The starting design is an antibody Fv modelled against an HRDC domain-containing protein from Chryseobacterium. All structures and binding effects described here are inferred by computation, not observed.

Target: MMKIKVLQIRISERFQHPDECLVNDFLDRHEIIQMNAKLIEDETNYWSILIYYKNKSASTVPQKFFVASEKELSEDEKLIFSELRKWRMSKSKDLRLMPFMICHNTHLFSIAKYKPQTAEELLHIKGFNESKIKKYGLEIIEVLQNV

Starting design: VH: QVQLQQSDAELVKPGASVKISCKASGYTQTFVKIHWVKQKPEQGLEWIGYINLENDETKYNEKFKGKATLTADKSSSTAYMQLNSLTSEDSAVYFCKMGRIAYWGQGTTLTVSS VL: DIVMTQSQKFMSTSLGNRVSVTCKASQNIRNHLAWFQQKPGQSPKTLIYSASWQYSGVPDRFTGSGSGTDFTLTINNVQSEDLAEYFCQQYLELPLTFGGGTKLEIK

Co-folded model of the target and the binder:
């Protein structure tokens, strides 16, 4: 259901940053359809911003999994990490890239601990974006299933 | 790059046995499972089972116990499937795969002549 | 065993059209679904995994959707090279099971 909001950004050293923060917070919390802005000249000049928006579906910020060190892994998880390292080395040779260009050790630690079963679950790994999942997601999932 | 090379097509008589091979290359992992799938003309695919190349662990679809025997040679990265007591119902294309969903071999056509 | 059903065995379309291939699982498989393309005389080729994620090297016109029991492979802007049979497969549990396939013909 479409709604309307009017916000302003006062142009001054004192108010501009706080006003921008409020506008950005609103933009982050809503689905924006259209925005119009007009400069209004007054004692303090300001932008008047008319925003057409919808409420976002109820959603939570995805929890990101992060494991910083191999020491955080159990013996079984270290076995998985070892297999993932072998995979990364082979992939790096195939693509003529350095291993860290494929993914970082912290990605592999996190994957070894949380054992994502699907591409969607890989999105929960800190630093693992859609581009990496598209390139490597299937292979990573297959490595996990073999251990 | 992962590659699976299967043995050539086979023409065999009913009652005989056949052994189909699948050589895997282009991987570095220690634990690799090779799966086998049957495809008959005009029908879908049936999973036969898998073998782990490292430790010879096997798992079979109940429908194929007694018909198929999976073995492996770790040193050559080769999996084998032996099919016994062949009948015309065993005539099919047989694929190996590395993993549950990725990397298919080229297929081996088995014809059991009546 | 989880039964995978593709209700349409044949589909016919024209170049540039959009087609949808459906697949139904006999029980909830979450997102553990893959789609394969098999061209005549060739082995299957992975298109989609995890229900909606394109495998590496797959054209963007192939998209997957659905979860649980009802899944769809959509081919946008159909090209002549898309003449093939399309299979779904669940991989939640063993035995791995496959849909019966849908043959796509290009007019």
């Amino acid at each position: 259901m479409m709604k309307i909001k009017v916000l302003q950004i006062r142009i001054s050293e004192r108010f501009q940053h706080p006003d921008e923060c409020l506008v950005n917070d609103f933009l982050d919390r809503h689905e924006i359809i259209q925005m119009n802005a007009k400069l209004i000249e007054d004692e303090t000049n300001y932008w008047s911003i008319l925003i057409y928006y919808k409420n976002k579906s109820a959603s939570t910020v995805p929890q990101k999994f992060f494991v910083a060190s191999e020491k955080e892994l159990s013996e079984d998880e270290k076995l998985i990490f070892s297999e993932l390292r072998k995979w990364r080395m082979s992939k790096s040779k195939d693509l003529r890239l350095m291993p860290f260009m494929i993914c970082h050790n912290t990605h592999l630690f996190s994957i070894a601990k949380y054992k994502p079963q699907t591409a969607e679950e890989l999105l929960h790994i800190k630093g693992f974006n859609e581009s990496k999942i598209k390139k490597y997601g299937l292979e990573i999932i297959e490595v996990l299933q073999n251990v | 790059q992962v590659q699976l090379q299967q043995s050539d097509a086979e023409l065999v008589k009913p009652g005989a046995s056949v052994k189909i091979s699948c050589k895997a290359s282009g991987y570095t992992q220690t634990f690799v499972k090779i799966h086998w799938v049957k495809q008959k003309p005009e029908q879908g695919l049936e999973w036969i089972g898998y073998i782990n190349l490292e430790n010879d662990e096997t798992k079979y679809n109940e429908k194929f116990k007694g018909k198929a025997t999976l073995t492996a040679d770790k040193s050559s990265s080769t999996a084998y499937m032996q099919l016994n007591s062949l009948t015309s119902e065993d005539s099919a294309v047989y694929f190996c795969k590395m993993g549950r969903i990725a990397y298919w071999g080229q297929g081996t056509t088995l014809t059991v002549s009546s | 065993d989880i039964v995978m059903t593709q209700s349409q065995k044949f589909m016919s379309t024209s170049l540039g059209n959009r087609v949808s291939v459906t697949c139904k699982a006999s029980q909830n498989i979450r997102n553990h679904l893959a789609w394969f393309q098999q061209k005549p005389g060739q082995s299957p080729k992975t298109l989609i995994y995890s229900a909606s994620w394109q495998y590496s090297g797959v054209p963007d016109r192939f998209t997957g959707s659905g979860s649980g029991t009802d899944f769809t492979l959509t081919i946008n802007n159909v090209q002549s090279e898309d003449l093939a049979e399309y299979f779904c497969q669940q991989y939640l549990e063993l035995p791995l099971t496959f849909g019966g396939g849908t043959k796509l013909e290009i007019k």

Residues are numbered sequentially along each chain. VH CDR-H1 lies against helical target residues E83 to S90 and N146 near the target's end, while CDR-H3 meets target L138, E142 and Q145. VL CDR-L2 and the adjoining framework cover target T118, A119 and the stretch from E130 to I141. Each round edits the best design so far, called the reference.

Problem: VL Y49, a framework residue, packs against target A119, G137, L138 and I141 and hydrogen-bonds to the target backbone at I133 and L138. How does binding shift, if at all, with Y49S?

Solution: Predicted binding shifts sharply downward, and no reliable pose emerges. Serine probably leaves empty the largely nonpolar patch that the ring covered.

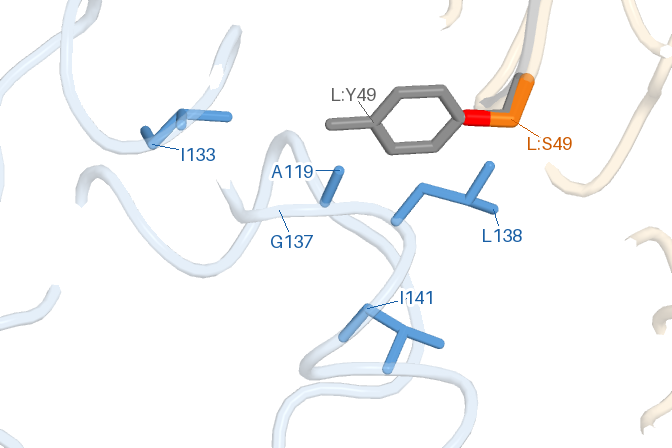
VL Y49S beside target A119, I133, L138 and I141, with the old side chain gray, the new one orange and the target blue. The close-ups each come from a single predicted structure, whose polar contacts are dashed; the text counts only contacts that most of the models share.

Problem: VH R100 in CDR-H3 hydrogen-bonds to target Q145 and, through its backbone, to E142. With VH R100K and VL Y49L, which replaces that same ring, would the binder hold on more firmly?

Solution: No, far less firmly in the prediction, with no convincing pose. Leucine cannot make tyrosine's hydroxyl bonds, though either edit could be responsible.

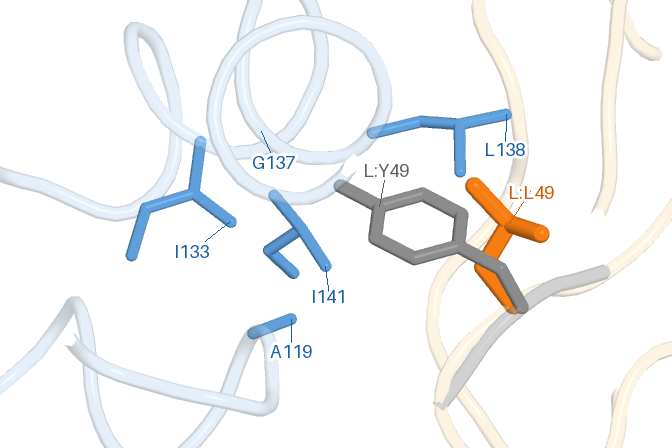
VL Y49L overlaid on the reference pose, near target A119, L138 and I141.

Problem: VH N52 in CDR-H2 only grazes target N146. Does N52Q strengthen or weaken the complex?

Solution: It strengthens the modelled complex and enters the reference. Glutamine offers the same amide with more reach, but it still only grazes N146, so the contacts do not explain the gain.

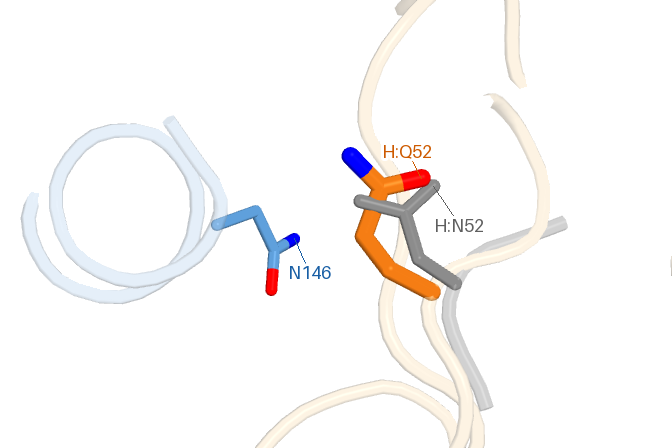
VH N52Q beside target N146.

Problem: VL H32 in CDR-L1 rests on target T118, VL Y49 covers the patch around target L138, and VL S52 in CDR-L2 has no lasting contact. How does binding shift with H32N/Y49S/S52K?

Solution: Predicted binding shifts upward, and all three edits are kept. VL K52 forms a salt bridge with target E120, S49 retains only L138, and N32 brushes Q117 and T118. The pose moves, giving VH Q29 and Q52 hydrogen bonds to target E83 and N146, respectively, while some CDR-H1 contacts go. Y49S was costly alone, so its companions apparently compensate, perhaps through the salt bridge and new seating.

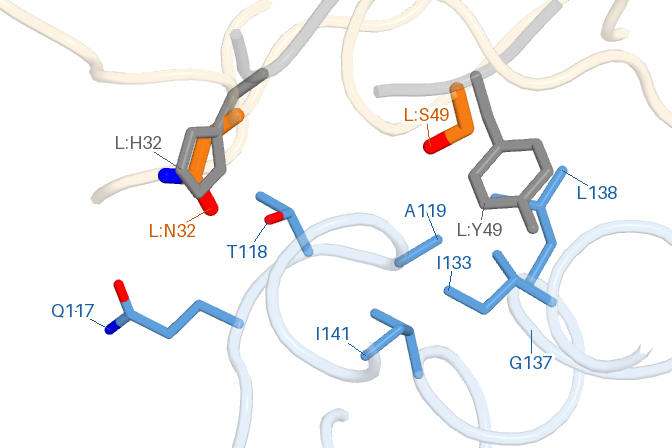
VL Y49S and H32N among target T118, A119, L138 and I141.

Problem: VH K33 in CDR-H1 packs against target N146 and bonds to it through its backbone. Would K33T hold the target more firmly?

Solution: No, the predicted hold is far weaker, and no dependable pose is found. Short, branched threonine probably cannot replace lysine's reach and positive charge near the target's C-terminus.

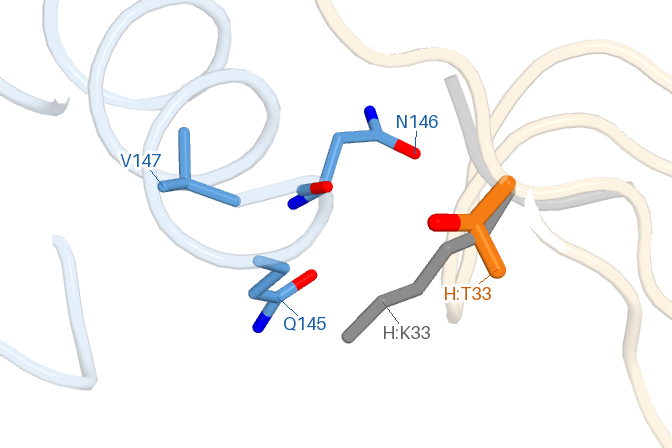
VH K33T overlaid on the reference pose, near target Q145, N146 and V147.

Problem: VL S49 lies against target L138, which VL Q54 in CDR-L2 just brushes. Does S49T/Q54N strengthen or weaken the complex?

Solution: It weakens the modelled complex. T49 still meets L138, but N54 loses touch. Despite new contacts elsewhere, VL S50 gives up target T118 and its bond to the A119 backbone, which may account for the decline.

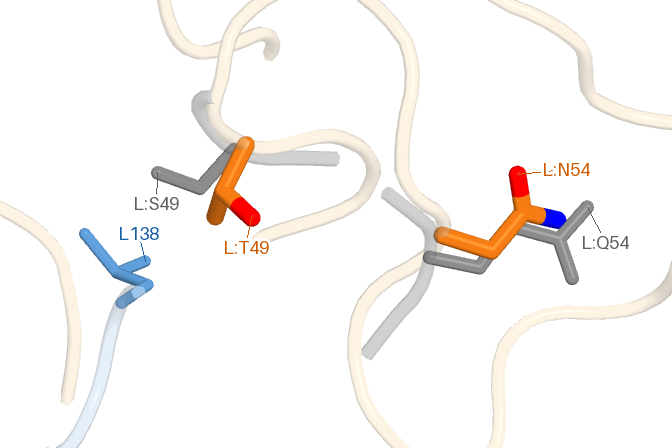
VL S49T/Q54N beside target L138, with the reference overlaid on the variant's pose.

Problem: VL N31 in CDR-L1 rests on target T118. VL S50 in CDR-L2 touches T118 and A119 and hydrogen-bonds to the A119 backbone. What happens to binding with N31L/S50E?

Solution: Predicted binding falls steeply. L31 loses contact, while E50 keeps serine's partners and adds target L138. The pose moves, and VH Q29 and K33 lose hydrogen bonds. A larger, acidic residue near target E120 may be unwelcome, though the edits are not separated.

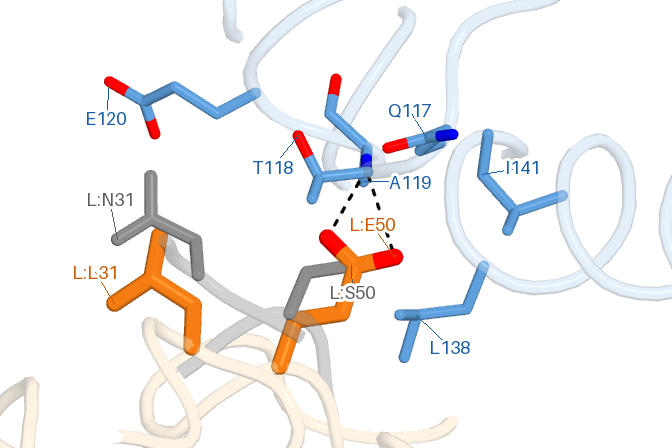
VL N31L/S50E near target T118, A119, E120 and L138.

Problem: VL S50 sits against target T118 and A119. Would the binder hold on more firmly with S50D alone?

Solution: No, less firmly, according to the prediction. D50 keeps the bond to the A119 backbone but no longer packs against that residue. This close-fitting site seems to prefer a small, uncharged side chain.

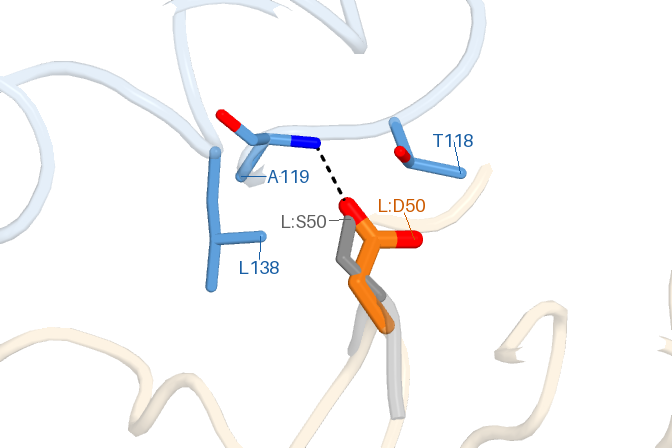
VL S50D beside target T118, A119 and L138.

Problem: VL S49 touches only target L138. Does S49N strengthen or weaken the complex?

Solution: It does neither in the model, and serine stays. Asparagine keeps the L138 contact, and hydrogen bonds gained elsewhere bring no net benefit. In this pose, either small polar residue seems adequate.

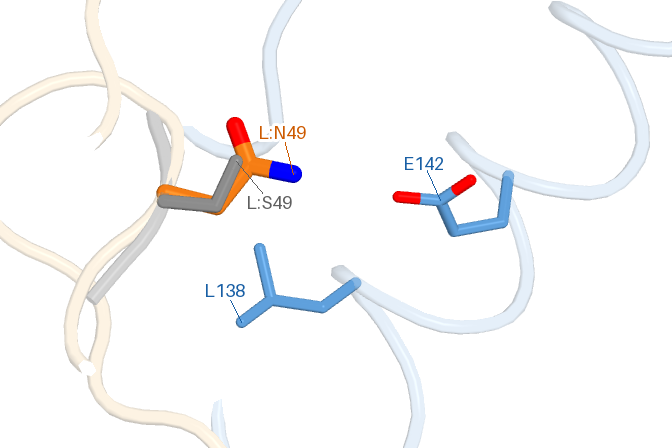
VL S49N near target L138 and E142.

Problem: VL Y55 in CDR-L2 packs against target L138. How does binding shift with Y55M?

Solution: Predicted binding shifts far downward. Methionine still reaches L138, but VL N31 and S50 come off target T118. The rigid ring may support the surrounding interface in a way a flexible chain cannot.

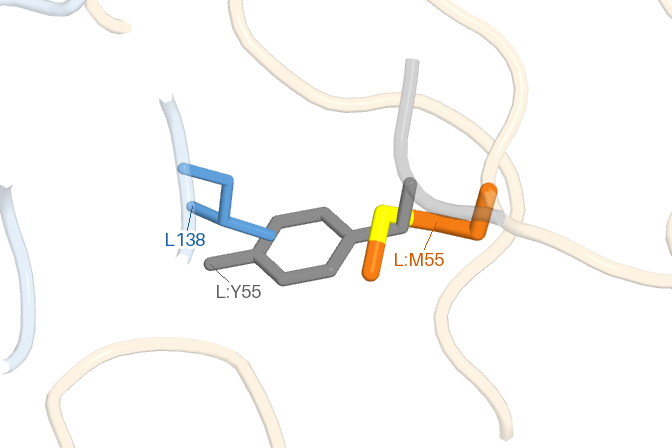
VL Y55M against target L138.

Problem: VH Q29 in CDR-H1 hydrogen-bonds to target E83 and the W87 backbone, VL S50 meets target T118 and A119, and VL Y55 meets target L138. Would VH Q29S with VL S50R/Y55T hold more firmly?

Solution: No, the predicted hold is much weaker, without a trustworthy pose. Shortening a hydrogen-bonding residue, crowding position 50 and removing the ring could each contribute.

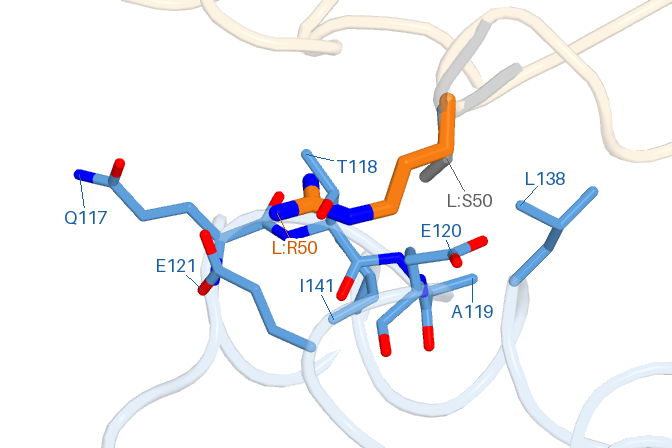
VL S50R overlaid on the reference pose, near target T118, A119, E120 and L138.

Problem: VH K33 lies against target N146, and VL L92 in CDR-L3 skims target Q117. Does VH K33L with VL L92E strengthen or weaken the complex?

Solution: It greatly weakens the modelled complex, leaving the pose uncertain. As with threonine, losing lysine's long, charged side chain is a likely cause, although L92E may share the blame.

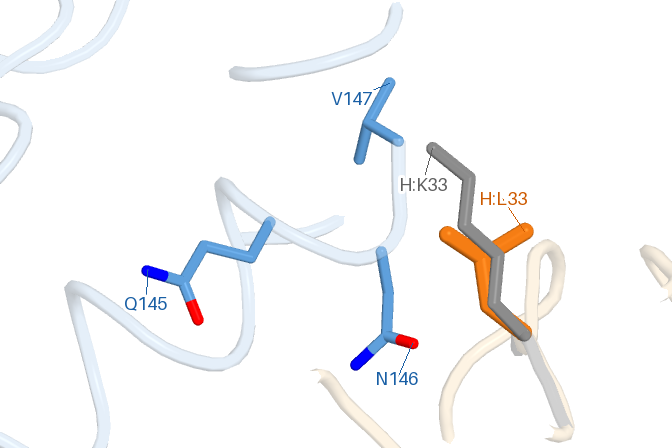
VH K33L overlaid on the reference pose, near target Q145, N146 and V147.

Problem: VH R100 now packs against target Q145 and bonds through its backbone to E142. How does binding shift with R100K alone?

Solution: Predicted binding stays about level, so the reference is unchanged. Lysine keeps the Q145 packing but loses the E142 bond. Arginine's charged head appears dispensable here.

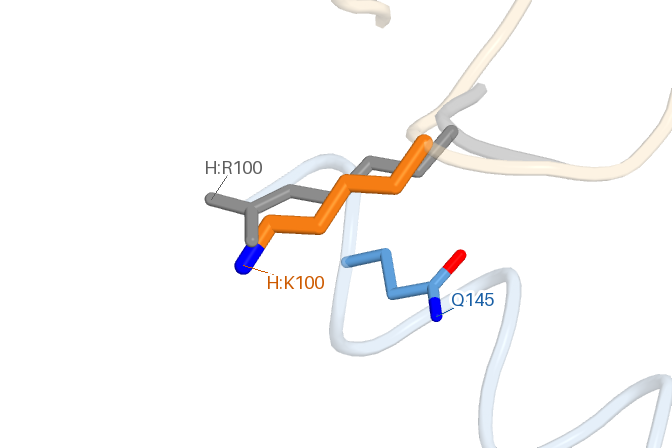
VH R100K beside target Q145.

Problem: VH A102 in CDR-H3 rests against target E142. Would A102K hold the target more firmly?

Solution: No, less firmly in the prediction. Despite the opposite charges, no salt bridge forms. Lysine hardly meets E142, and VL S49 loses target L138, suggesting that the longer chain disturbs a close fit.

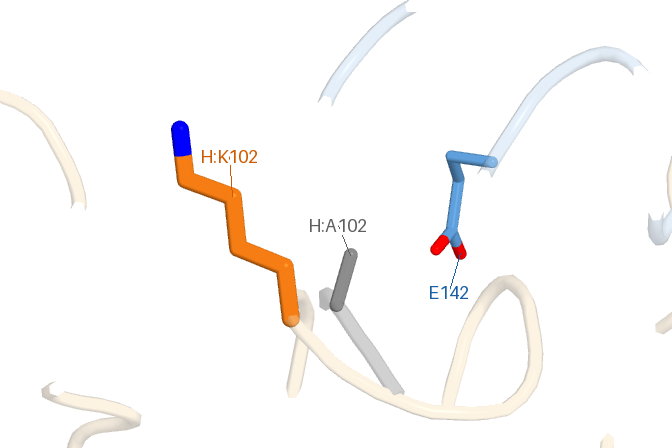
VH A102K beside target E142.

Problem: VH R100 contacts target E142 and Q145, and VL N31 rests on target T118. Does VH R100L with VL N31G strengthen or weaken the complex?

Solution: It strengthens the modelled complex, and both edits are kept. L100 packs against Q145, VH I101 takes over the backbone bond to E142, and G31 only brushes T118. Position 100 seems to need nonpolar packing more than charge, but neither edit can be credited alone.

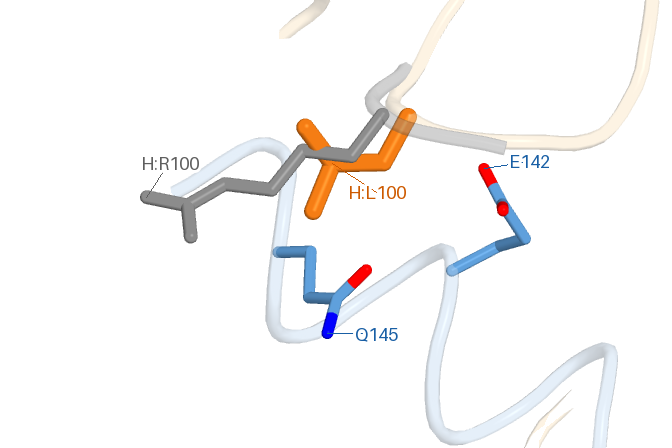
VH R100L near target E142 and Q145, with the previous reference overlaid on the variant's pose.

Problem: VH T30 in CDR-H1 hydrogen-bonds to target E83 and K86, with a further backbone bond to E83. How does binding shift with T30A?

Solution: Predicted binding hardly moves, and threonine stays. Alanine keeps only the backbone bond, so the hydroxyl's bonds may be worth little more than bonds to water.

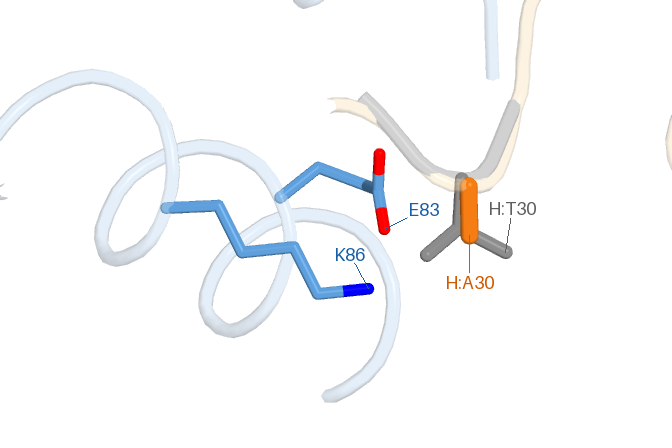
VH T30A beside target E83 and K86.

Problem: VL Y91 in CDR-L3 lightly touches target Q117, T118 and Q145. Would Y91Q hold the target more firmly?

Solution: Yes, more firmly in the prediction, and the edit is kept. Glutamine makes no lasting target contact, but VH I101 now packs against target I141. Removing the bulky ring may let CDR-H3 settle closer.

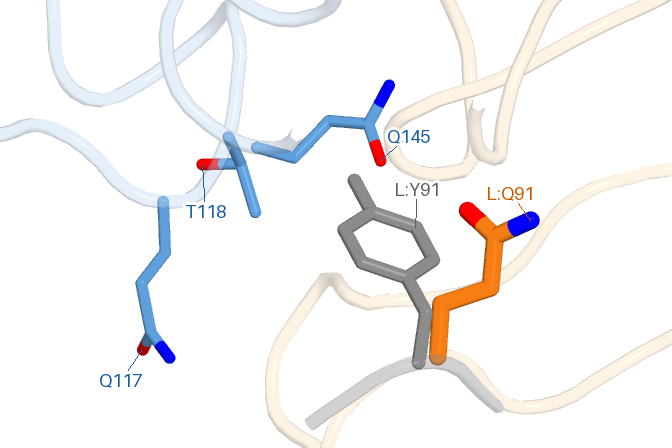
VL Y91Q near target Q117, T118 and Q145.

The best design overall carries VH N52Q/R100L and VL N31G/H32N/Y49S/S52K/Y91Q. Its interface is modelled with confidence, and its predicted binding is far better than the start's.

Final design: VH: QVQLQQSDAELVKPGASVKISCKASGYTQTFVKIHWVKQKPEQGLEWIGYIQLENDETKYNEKFKGKATLTADKSSSTAYMQLNSLTSEDSAVYFCKMGLIAYWGQGTTLTVSS VL: DIVMTQSQKFMSTSLGNRVSVTCKASQNIRGNLAWFQQKPGQSPKTLISSAKWQYSGVPDRFTGSGSGTDFTLTINNVQSEDLAEYFCQQQLELPLTFGGGTKLEIK

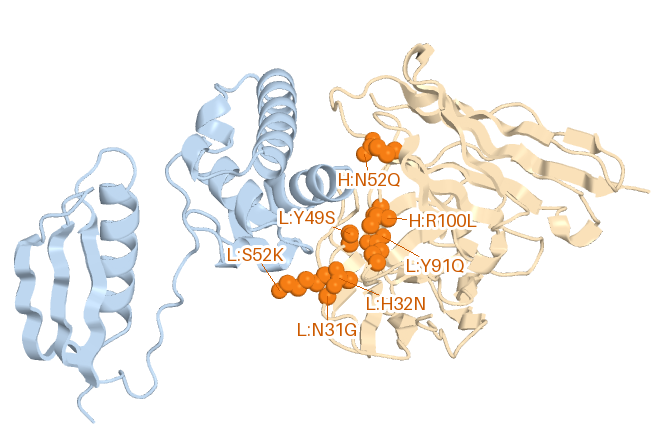
The final complex, with the target pale blue, the binder pale orange and the changed side chains as orange spheres.

For this target, the predictions favor nonpolar cover around target L138 and I141, supplied by VH I101 and aromatic VL W53 and Y55, with VH L100 against target Q145. At the edges, they favor lysine at VH 33 and glutamine at VH 52 near target N146, CDR-H1 backbone bonding to target E83, and a positive VL 52 facing target E120, though that lysine is tested only with other edits.

They also favor small, uncharged residues at VL 50 and VH 102, and glutamine over tyrosine at VL 91. A small residue at VL 49 succeeds only alongside H32N/S52K. The changes to avoid are charge or bulk in the close-fitting sites and the loss of VH K33 or the VL Y55 ring.